User: Which surface of the target does this antibody Fv cover? The target is ribonuclease VapC from Microbacteriaceae.

Target sequence: MIVLDASVMIAVLDSADAHSGAARELLRSHAADRLVAHRINVAEVLVQPVRAQRAAQASATLAHLGIEYDDEPDHPLVLAELRANTGLPMPDCCVLHLAIRERAAIASFDERLVRAARGLGLQIAGN

Starting Fv: VH: EVQLQQSGAELVRPGASVKLSCTASGFTYVLDLSHWVKQRPEQGLEWIGRIELVPGYTRYAPKFQDKATITADTSSNTAYLQLSSLTSEDTAVYYCTRNTYNNLFILIYWGQGTTLTVSS VL: DIQMTQTTSSLSASLGDRVTISCRASQDIKNFLNWYQQKPDGTVKLLIYYASKLHSGVPSRFSGSGSGTDYSLTISNLEQEDIATYFCQQDYTLPFTFGGGTKVEIK

In silico complex, binder last:
């Protein structure tokens, strides 16, 4: 199982993104893995498509790639602890908690998130 | 330094339930995970499951899903393993283990073990 | 579930010997492999994590190596206090699983 953050999903959807090629390669090399994203990170990814009136197309692309949404509720105290310990934004703390709960690897282009995940003993996909 | 103190040996009848305890000293973090491990003679070590001390989320090995219940009391820094419908197969030594704040999945600290004997 | 296999269940060696204990995983575990020592009194201690990283306070005569599916623990200079059973364990996926153990005895 691989948990995707917003940076990977944005790079997949936007061919002009600096990480577009790396994101497509990561998905190709892990085609047999279950791909999961936290619903808050999916919401972040869909903000620009909504503004551009392309949300249905973006959502359909994520579904076609086999990206599943996580429905488990987050606990406020765990998210608070993660934020206090890592200094990361709350959406990144949601990625961390999902990966902890599932013992999953994280895929991200965000250096701060990757460093924090490694400090907690989490796996990083593509490394 | 962290120390895990487990409850004393138990002798119980088949079909009963038992609740084992593990109290930690020196832990300070909500992110700590508490695990339980079973050891039968000649069968080695089996991971039963774990609990996130907060919010109490559990994961179990499939073999133990209907046998074991792991709970915690964060105010006393104590984790519990409840075993139901006991049989001779449950006769074993049970260990509690915990990680540290910088390695959540590594079983660093081990309790002394609790011997459970299921006998008619 | 990932099966962890230690094919040698016991071995005898002399003091000062180099001892190597093998562990095989049923699939690639990406170096997420730990080694534990269980003393005869039942005391369990972590020795090695992430295949090769020495846990704090563990003597430097212990080392871990391997990758993919094949891993080993080496004791470079066997001492009396090293009489124990050694277990490998993967923390790559749930459920966590252990090897069957390798008991080390002195000749």
């Amino acid at each position: 199982m691989i948990v995707l953050d917003a940076s990977v999903m944005i790079a997949v959807l936007d061919s002009a993104d600096a990480h577009s090629g790396a994101a497509r390669e990561l998905l190709r090399s892990h085609a047999a893995d279950r791909l999961v994203a936290h619903r808050i990170n999916v919401a972040e990814v869909l903000v620009q498509p909504v503004r551009a009136q392309r949300a249905a197309q973006a959502s359909a692309t994520l579904a076609h790639l086999g990206i599943e949404y996580d429905d488990e509720p987050d606990h406020p105290l765990v998210l608070a602890e993660l934020r206090a310990n890592t200094g990361l934004p709350m959406p990144d703390c949601c990625v961390l908690h999902l990966a902890i709960r599932e013992r999953a690897a994280i895929a991200s282009f965000d250096e701060r998130l990757v460093r924090a995940a490694r400090g907690l003993g989490l796996q990083i996909a593509g490394n | 330094e962290v120390q895990l103190q487990q409850s004393g040996a138990e002798l119980v009848r088949p079909g009963a339930s038992v609740k084992l305890s593990c109290t930690a000293s020196g832990f300070t973090y909500v992110l700590d995970l508490s695990h339980w491990v079973k050891q039968r003679p000649e069968q080695g070590l089996e991971w039963i499951g774990r609990i996130e001390l907060v919010p109490g989320y559990t994961r179990y090995a499939p073999k133990f899903q209907d046998k074991a219940t792991i709970t915690a009391d964060t105010s006393s820094n104590t984790a519990y393993l409840q075993l139901s419908s006991l049989t001779s197969e449950d006769t074993a030594v049970y260990y509690c283990t915990r990680n540290t704040y910088n390695n959540l999945f590594i079983l660093i600290y081990w309790g002394q073990g609790t011997t459970l004997t299921v006998s008619s | 579930d990932i099966q962890m296999t230690q094919t040698t269940s016991s071995l005898s060696a002399s003091l000062g010997d180099r001892v190597t204990i093998s562990c095989r995983a049923s699939q690639d575990i990406k170096n997420f492999l730990n080694w534990y020592q269980q003393k005869p009194d039942g005391t369990v201690k972590l020795l090695i994590y992430y295949a090769s990283k020495l846990h704090s306070g563990v003597p430097s005569r212990f080392s871990g190596s391997g990758s993919g599916t094949d891993y080993s623990l080496t004791i470079s200079n066997l001492e009396q206090e090293d009489i124990a059973t050694y277990f490998c364990q993967q923390d790559y996926t749930l459920p966590f699983t252990f090897g069957g153990g390798t008991k080390v005895e002195i000749k």

Model: It covers a patch of helices and adjoining loops, where hydrophobic Leu77, Leu82 and Ile100 lie among charged Glu81, Arg101, Glu102 and Arg103, along with the stretch from Leu120 to Gln123. Every structure and binding outcome here comes from computation, not experiment.

Binder residues carry H: for the heavy chain or L: for the light chain, and target residues have no prefix. Numbering is sequential along each chain.

User: What does L:D91E do?

Model: L:Asp91, in CDR-L3, holds Arg103 through a salt bridge and a backbone hydrogen bond. With glutamate, predicted affinity is lower, so the starting design remains the current lead. The mutant cannot be placed reliably on the target. Since the charge is unchanged, the extra methylene may spoil the geometry of the pair.

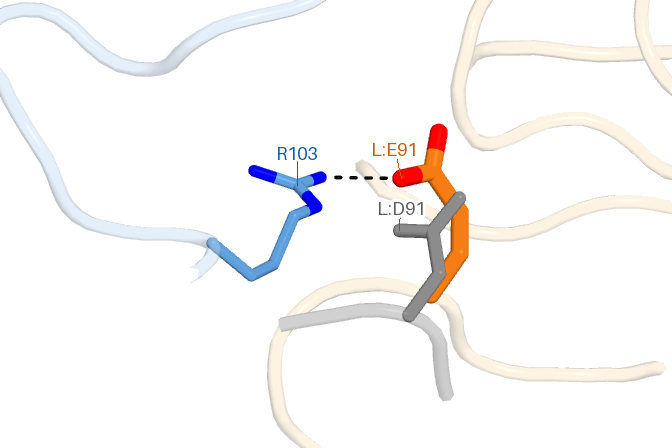
L:D91E beside Arg103, with the old side chain gray, the new one orange and target residues blue. Each close-up shows one of several predicted models, with close polar atoms joined by dashes; the text counts only contacts that most of the models share.

User: What about H:V30R?

Model: H:Val30, in CDR-H1, rests against Leu77 and Glu81. The mutant is predicted to bind worse than the current lead. Its contacts are uncertain, but a long, charged side chain may fit poorly beside Leu77, even with an acidic residue nearby.

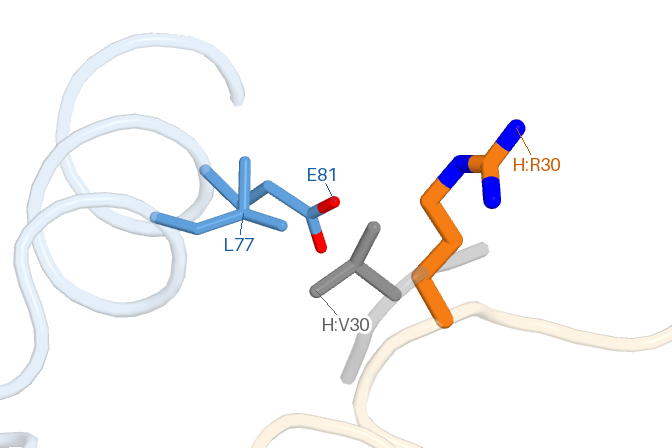
H:V30R with target Leu77 and Glu81.

User: And H:L104G?

Model: In CDR-H3, H:Leu104 lies against Ile100 and shares a backbone-to-backbone hydrogen bond with Leu120. The glycine mutant is a poorer predicted binder. No dependable pose emerges, though removing the side chain plausibly uncovers Ile100 and loosens the loop.

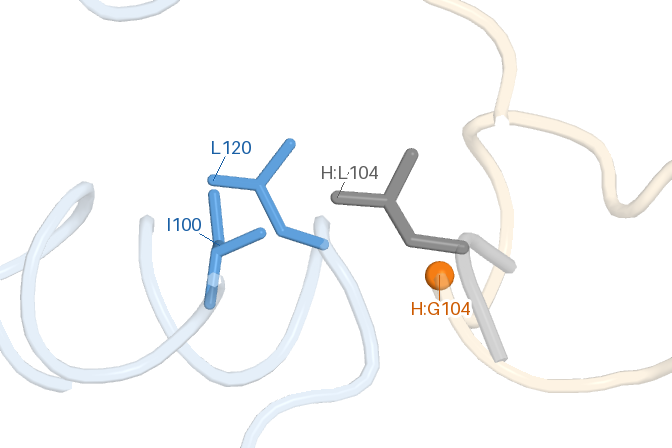
H:L104G laid onto the earlier design's pose, near Ile100 and Leu120.

User: How does H:V30I + H:R50K + H:Y101L fare?

Model: H:Val30 contacts Leu77 and Glu81, H:Arg50 in CDR-H2 hydrogen-bonds to the backbone of Ile100 and Arg101, and H:Tyr101 in CDR-H3 grazes Leu120. This mutant scores below the current lead, and its placement is unresolved. Lysine may fail to reproduce arginine's hydrogen bonds, but the effects of the edits cannot be separated.

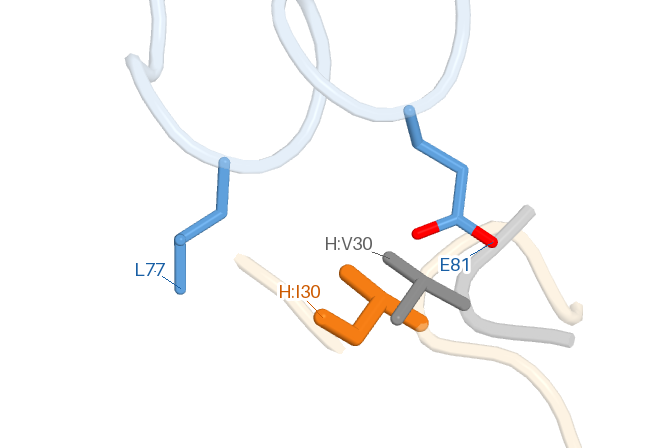
H:V30I with Leu77 and Glu81.

User: What happens with H:P55A?

Model: H:Pro55, in CDR-H2, sits against His75. Predicted affinity is higher with alanine, and this mutant becomes the current lead. The His75 contact persists. Elsewhere, H:Val30 and H:Leu31 gain backbone hydrogen bonds to Glu81, and H:Leu31 shifts its packing from Glu81 to Ile100. Replacing the rigid ring with a methyl group may let the neighboring loops settle differently.

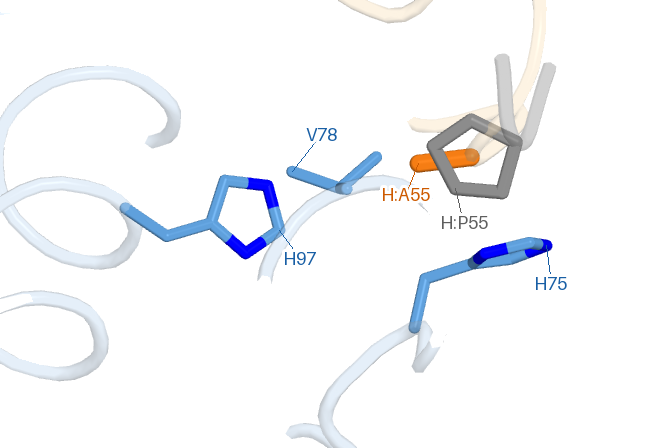
H:P55A among His75, Val78 and His97.

User: And L:F32Y?

Model: L:Phe32, in CDR-L1, leans on Gln123. The tyrosine mutant is expected to be a stronger binder and takes over as the current lead. Its ring still meets Gln123, so the contacts offer no clear explanation. The added hydroxyl may suit this polar part of the site.

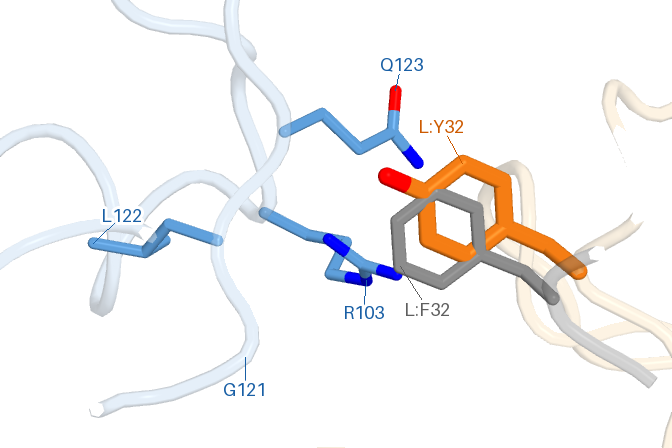
L:F32Y with Arg103, Gly121, Leu122 and Gln123.

User: What comes of H:Y29D + H:L31T + H:Y57E?

Model: In CDR-H1, H:Tyr29 touches Glu81, while H:Leu31 nestles among Val78, Leu82 and Ile100 and makes a backbone hydrogen bond to Glu81. H:Tyr57, in CDR-H2, contacts Glu72, His97 and Arg101 and hydrogen-bonds to the Pro73 backbone. The mutant is predicted to bind far worse, with no trustworthy pose. Lost packing and new acids near Glu81 and Glu72 could all contribute.

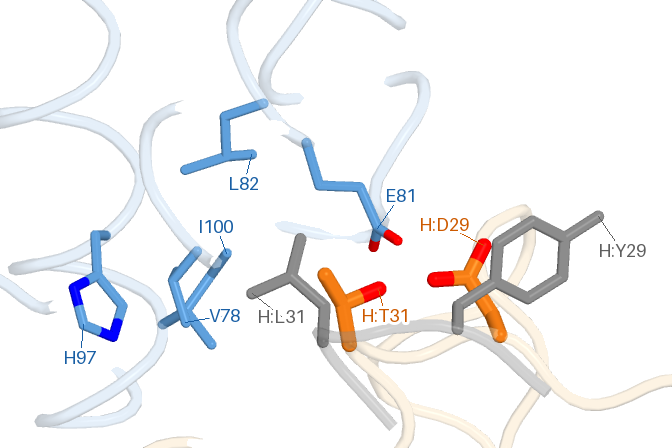
H:L31T + H:Y29D laid onto the earlier design's pose, near Val78, Glu81, Leu82 and Ile100.

User: What about H:L31P alone?

Model: This replaces the same leucine, with its Val78, Leu82 and Ile100 contacts and its backbone bond to Glu81. Predicted affinity is far lower than the current lead's. The new arrangement is uncertain, but proline lacks both leucine's reach and a backbone NH, and it may distort the loop.

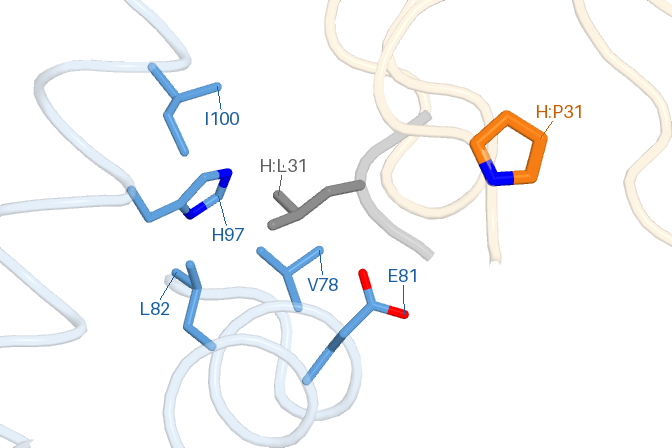
H:L31P laid onto the earlier design's pose, with Val78, Glu81, Leu82 and Ile100.

User: How about H:Y29S + H:I106V + L:L94F?

Model: H:Tyr29 lies against Glu81, H:Ile106 in CDR-H3 has no lasting target contact, and L:Leu94 in CDR-L3 meets Arg103. The mutant scores above the current lead and replaces it.

L:Phe94 keeps the Arg103 contact, H:Ser29 only brushes Glu81, and H:Val106 still lacks a steady partner. The backbone bonds from H:Val30 and H:Leu31 to Glu81 disappear, and H:Leu31 trades packing against Val78 for Glu81. An aromatic face may suit arginine's flat, charged group, though no edit can be credited alone.

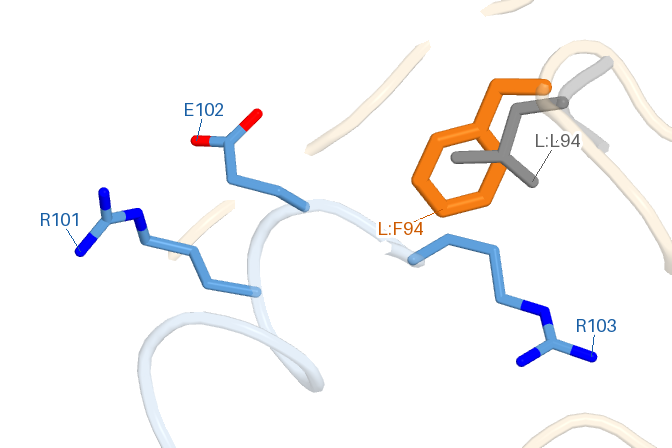
L:L94F beside Arg101, Glu102 and Arg103.

User: And H:D32E + H:V54I + H:N102D?

Model: H:Asp32 in CDR-H1 makes no persistent contact, H:Val54 in CDR-H2 touches Leu77 and Val78, and H:Asn102 in CDR-H3 skims Gly119, Leu120 and Gly121. Predicted affinity is about the same, so the current lead stays.

H:Ile54 adds His75, while the other two positions remain peripheral. The backbone bonds to Glu81 return, and H:Tyr101 replaces H:Leu31 in packing against it. Extra contacts evidently need not bring a net gain.

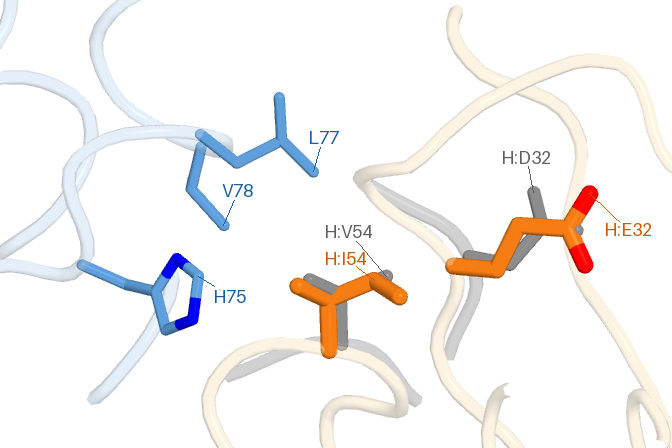
H:V54I + H:D32E with His75, Leu77 and Val78.

User: What does H:L33F + H:I108T + L:T93S do?

Model: None of the old residues, in CDR-H1, CDR-H3 and CDR-L3 respectively, touches the target consistently. The mutant is a better predicted binder and becomes the current lead.

H:Phe33 reaches Ile100, L:Ser93 grazes Arg103, and H:Thr108 has no steady contact. H:Leu31 exchanges its Glu81 packing for a backbone hydrogen bond, H:Arg50 bonds to the Ile100 backbone, and H:Glu52 settles against His97. Fuller burial of Ile100 is a plausible cause, although the phenylalanine is not tested separately.

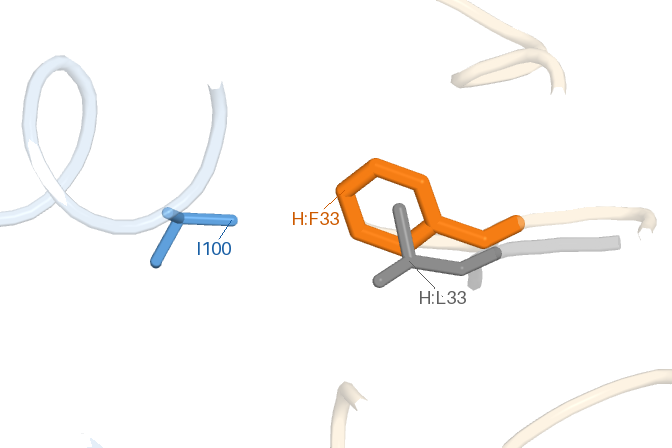
H:L33F next to Ile100.

User: What about L:D91N?

Model: L:Asp91 still has its salt bridge and backbone hydrogen bond to Arg103. The asparagine mutant is expected to be a weaker binder. The backbone bond survives, but the salt bridge goes, as does a contact between L:Phe94 and Glu102. Taken with the glutamate result, this suggests that both charge and length matter here.

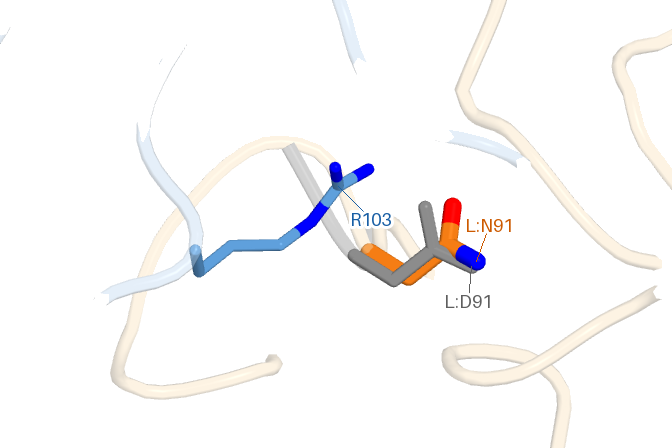
L:D91N facing Arg103.

User: And H:F105Y + L:D91I + L:Y92R?

Model: H:Phe105, in CDR-H3, fits among Ile100, Arg103, Gly121 and Leu122. L:Asp91 pairs with Arg103, and its neighbor L:Tyr92 holds Gln123 through packing and a backbone hydrogen bond. The combination scores below the current lead.

H:Tyr105 hydrogen-bonds to the Ile100 backbone but packs only against Arg103 and Leu122. L:Arg92 adds a hydrogen bond to Gln123, L:Phe96 reaches Arg103, and L:Phe94 loses Glu102. L:Ile91 retains just the backbone bond. The missing salt bridge is a likely contributor, given L:D91N, but the other edits may matter too.

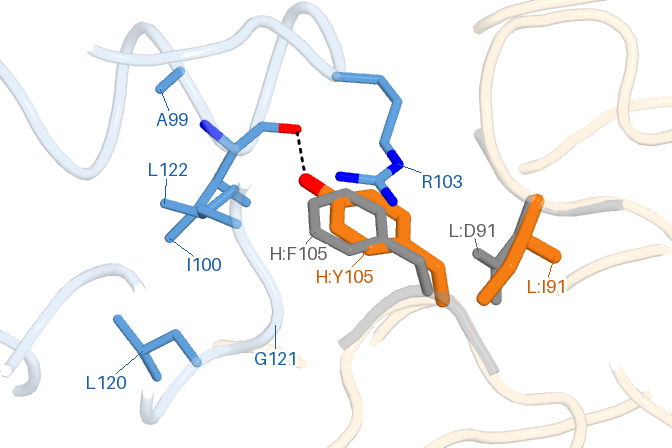
H:F105Y + L:D91I with Ile100, Arg103, Gly121 and Leu122.

User: How does H:L104P fare?

Model: In the current lead, H:Leu104 contacts Ile100 and Leu120. The proline mutant is predicted to bind better, and the edit is carried forward. H:Pro104 keeps only Ile100. Meanwhile H:Ser29 gains a hydrogen bond to Glu81, and H:Tyr101 takes over the Leu82 contact from H:Leu31. Proline may stiffen the loop while still covering Ile100, and glycine would do neither.

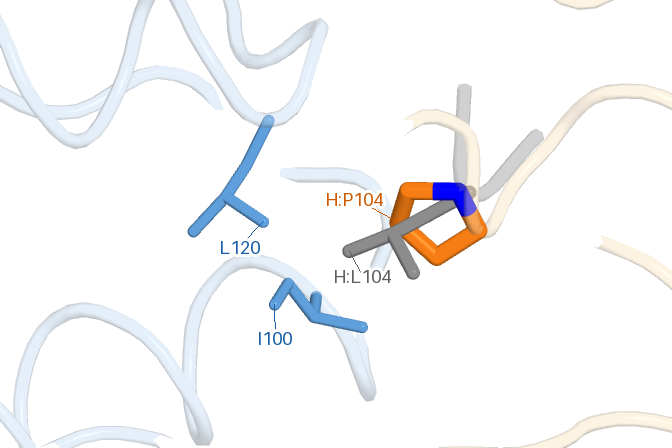
H:L104P with Ile100 and Leu120.

User: What happens with L:Y92E?

Model: L:Tyr92 lies along Gln123 and makes a backbone hydrogen bond to it. Predicted affinity is essentially unchanged, so the current lead keeps tyrosine. Glutamate replaces those contacts with a side-chain hydrogen bond to Gln123, perhaps an even trade.

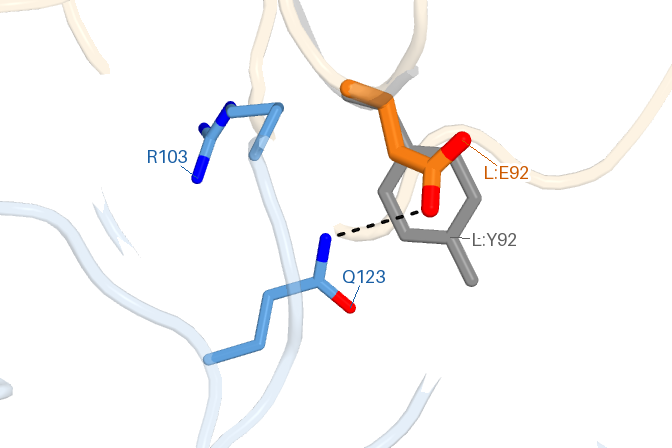
L:Y92E near Arg103 and Gln123.

User: And H:A55L?

Model: H:Ala55 makes only glancing contact with His75, Val78 and His97. The leucine mutant is a poorer predicted binder and is dropped. Leucine presses against His75, but H:Val30 loses its packing with Glu81 and H:Tyr57 with His97. The added bulk may nudge these residues out of place.

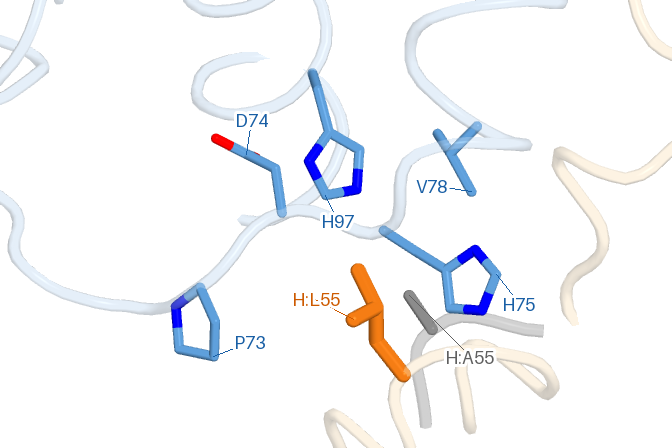
H:A55L with Pro73, His75, Val78 and His97.

User: Which design is best overall?

Model: It is the current lead, carrying H:Y29S + H:L33F + H:P55A + H:L104P + H:I106V + H:I108T + L:F32Y + L:T93S + L:L94F. Its predicted affinity is far higher than the starting design's, and its interface is modelled with confidence.

Final Fv: VH: EVQLQQSGAELVRPGASVKLSCTASGFTSVLDFSHWVKQRPEQGLEWIGRIELVAGYTRYAPKFQDKATITADTSSNTAYLQLSSLTSEDTAVYYCTRNTYNNPFVLTYWGQGTTLTVSS VL: DIQMTQTTSSLSASLGDRVTISCRASQDIKNYLNWYQQKPDGTVKLLIYYASKLHSGVPSRFSGSGSGTDYSLTISNLEQEDIATYFCQQDYSFPFTFGGGTKVEIK

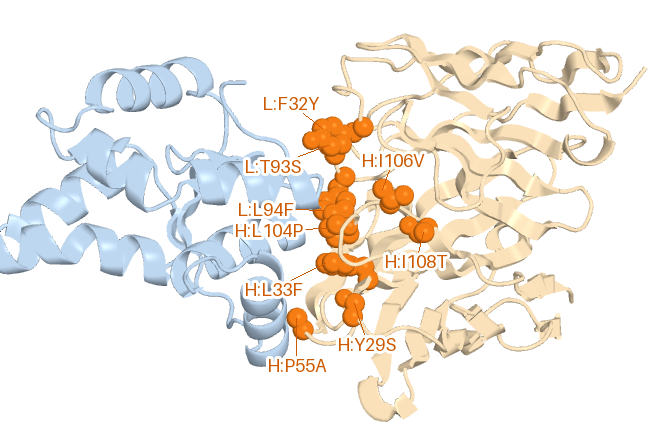
The whole final complex, with the target pale blue, the binder pale orange and side chains that differ from the start as orange spheres.

User: So what does this target want from a binder?

Model: The predictions favor hydrophobic cover for Ile100, supplied by H:Leu31, H:Phe33, H:Pro104 and H:Phe105. At Arg103 they favor a short acid, L:Asp91, with aromatic neighbors such as L:Phe94 and L:Tyr32. In the final model, that tyrosine also hydrogen-bonds to the Leu122 backbone.

Polar contacts surround this core. H:Ser29 and the CDR-H1 backbone engage Glu81, H:Arg50 and H:Tyr57 bond to the target's backbone, H:Glu52 meets His97, and H:Arg59 pairs with Glu102. Compact side chains suit H:30 and H:55, while L:92 accepts tyrosine or glutamate.

The results argue against lengthening or neutralizing L:Asp91, and against arginine at H:30, proline at H:31, leucine or proline at H:55, and glycine at H:104. Acids facing Glu72 and Glu81 are also suspect, though that evidence comes only from a combined mutant.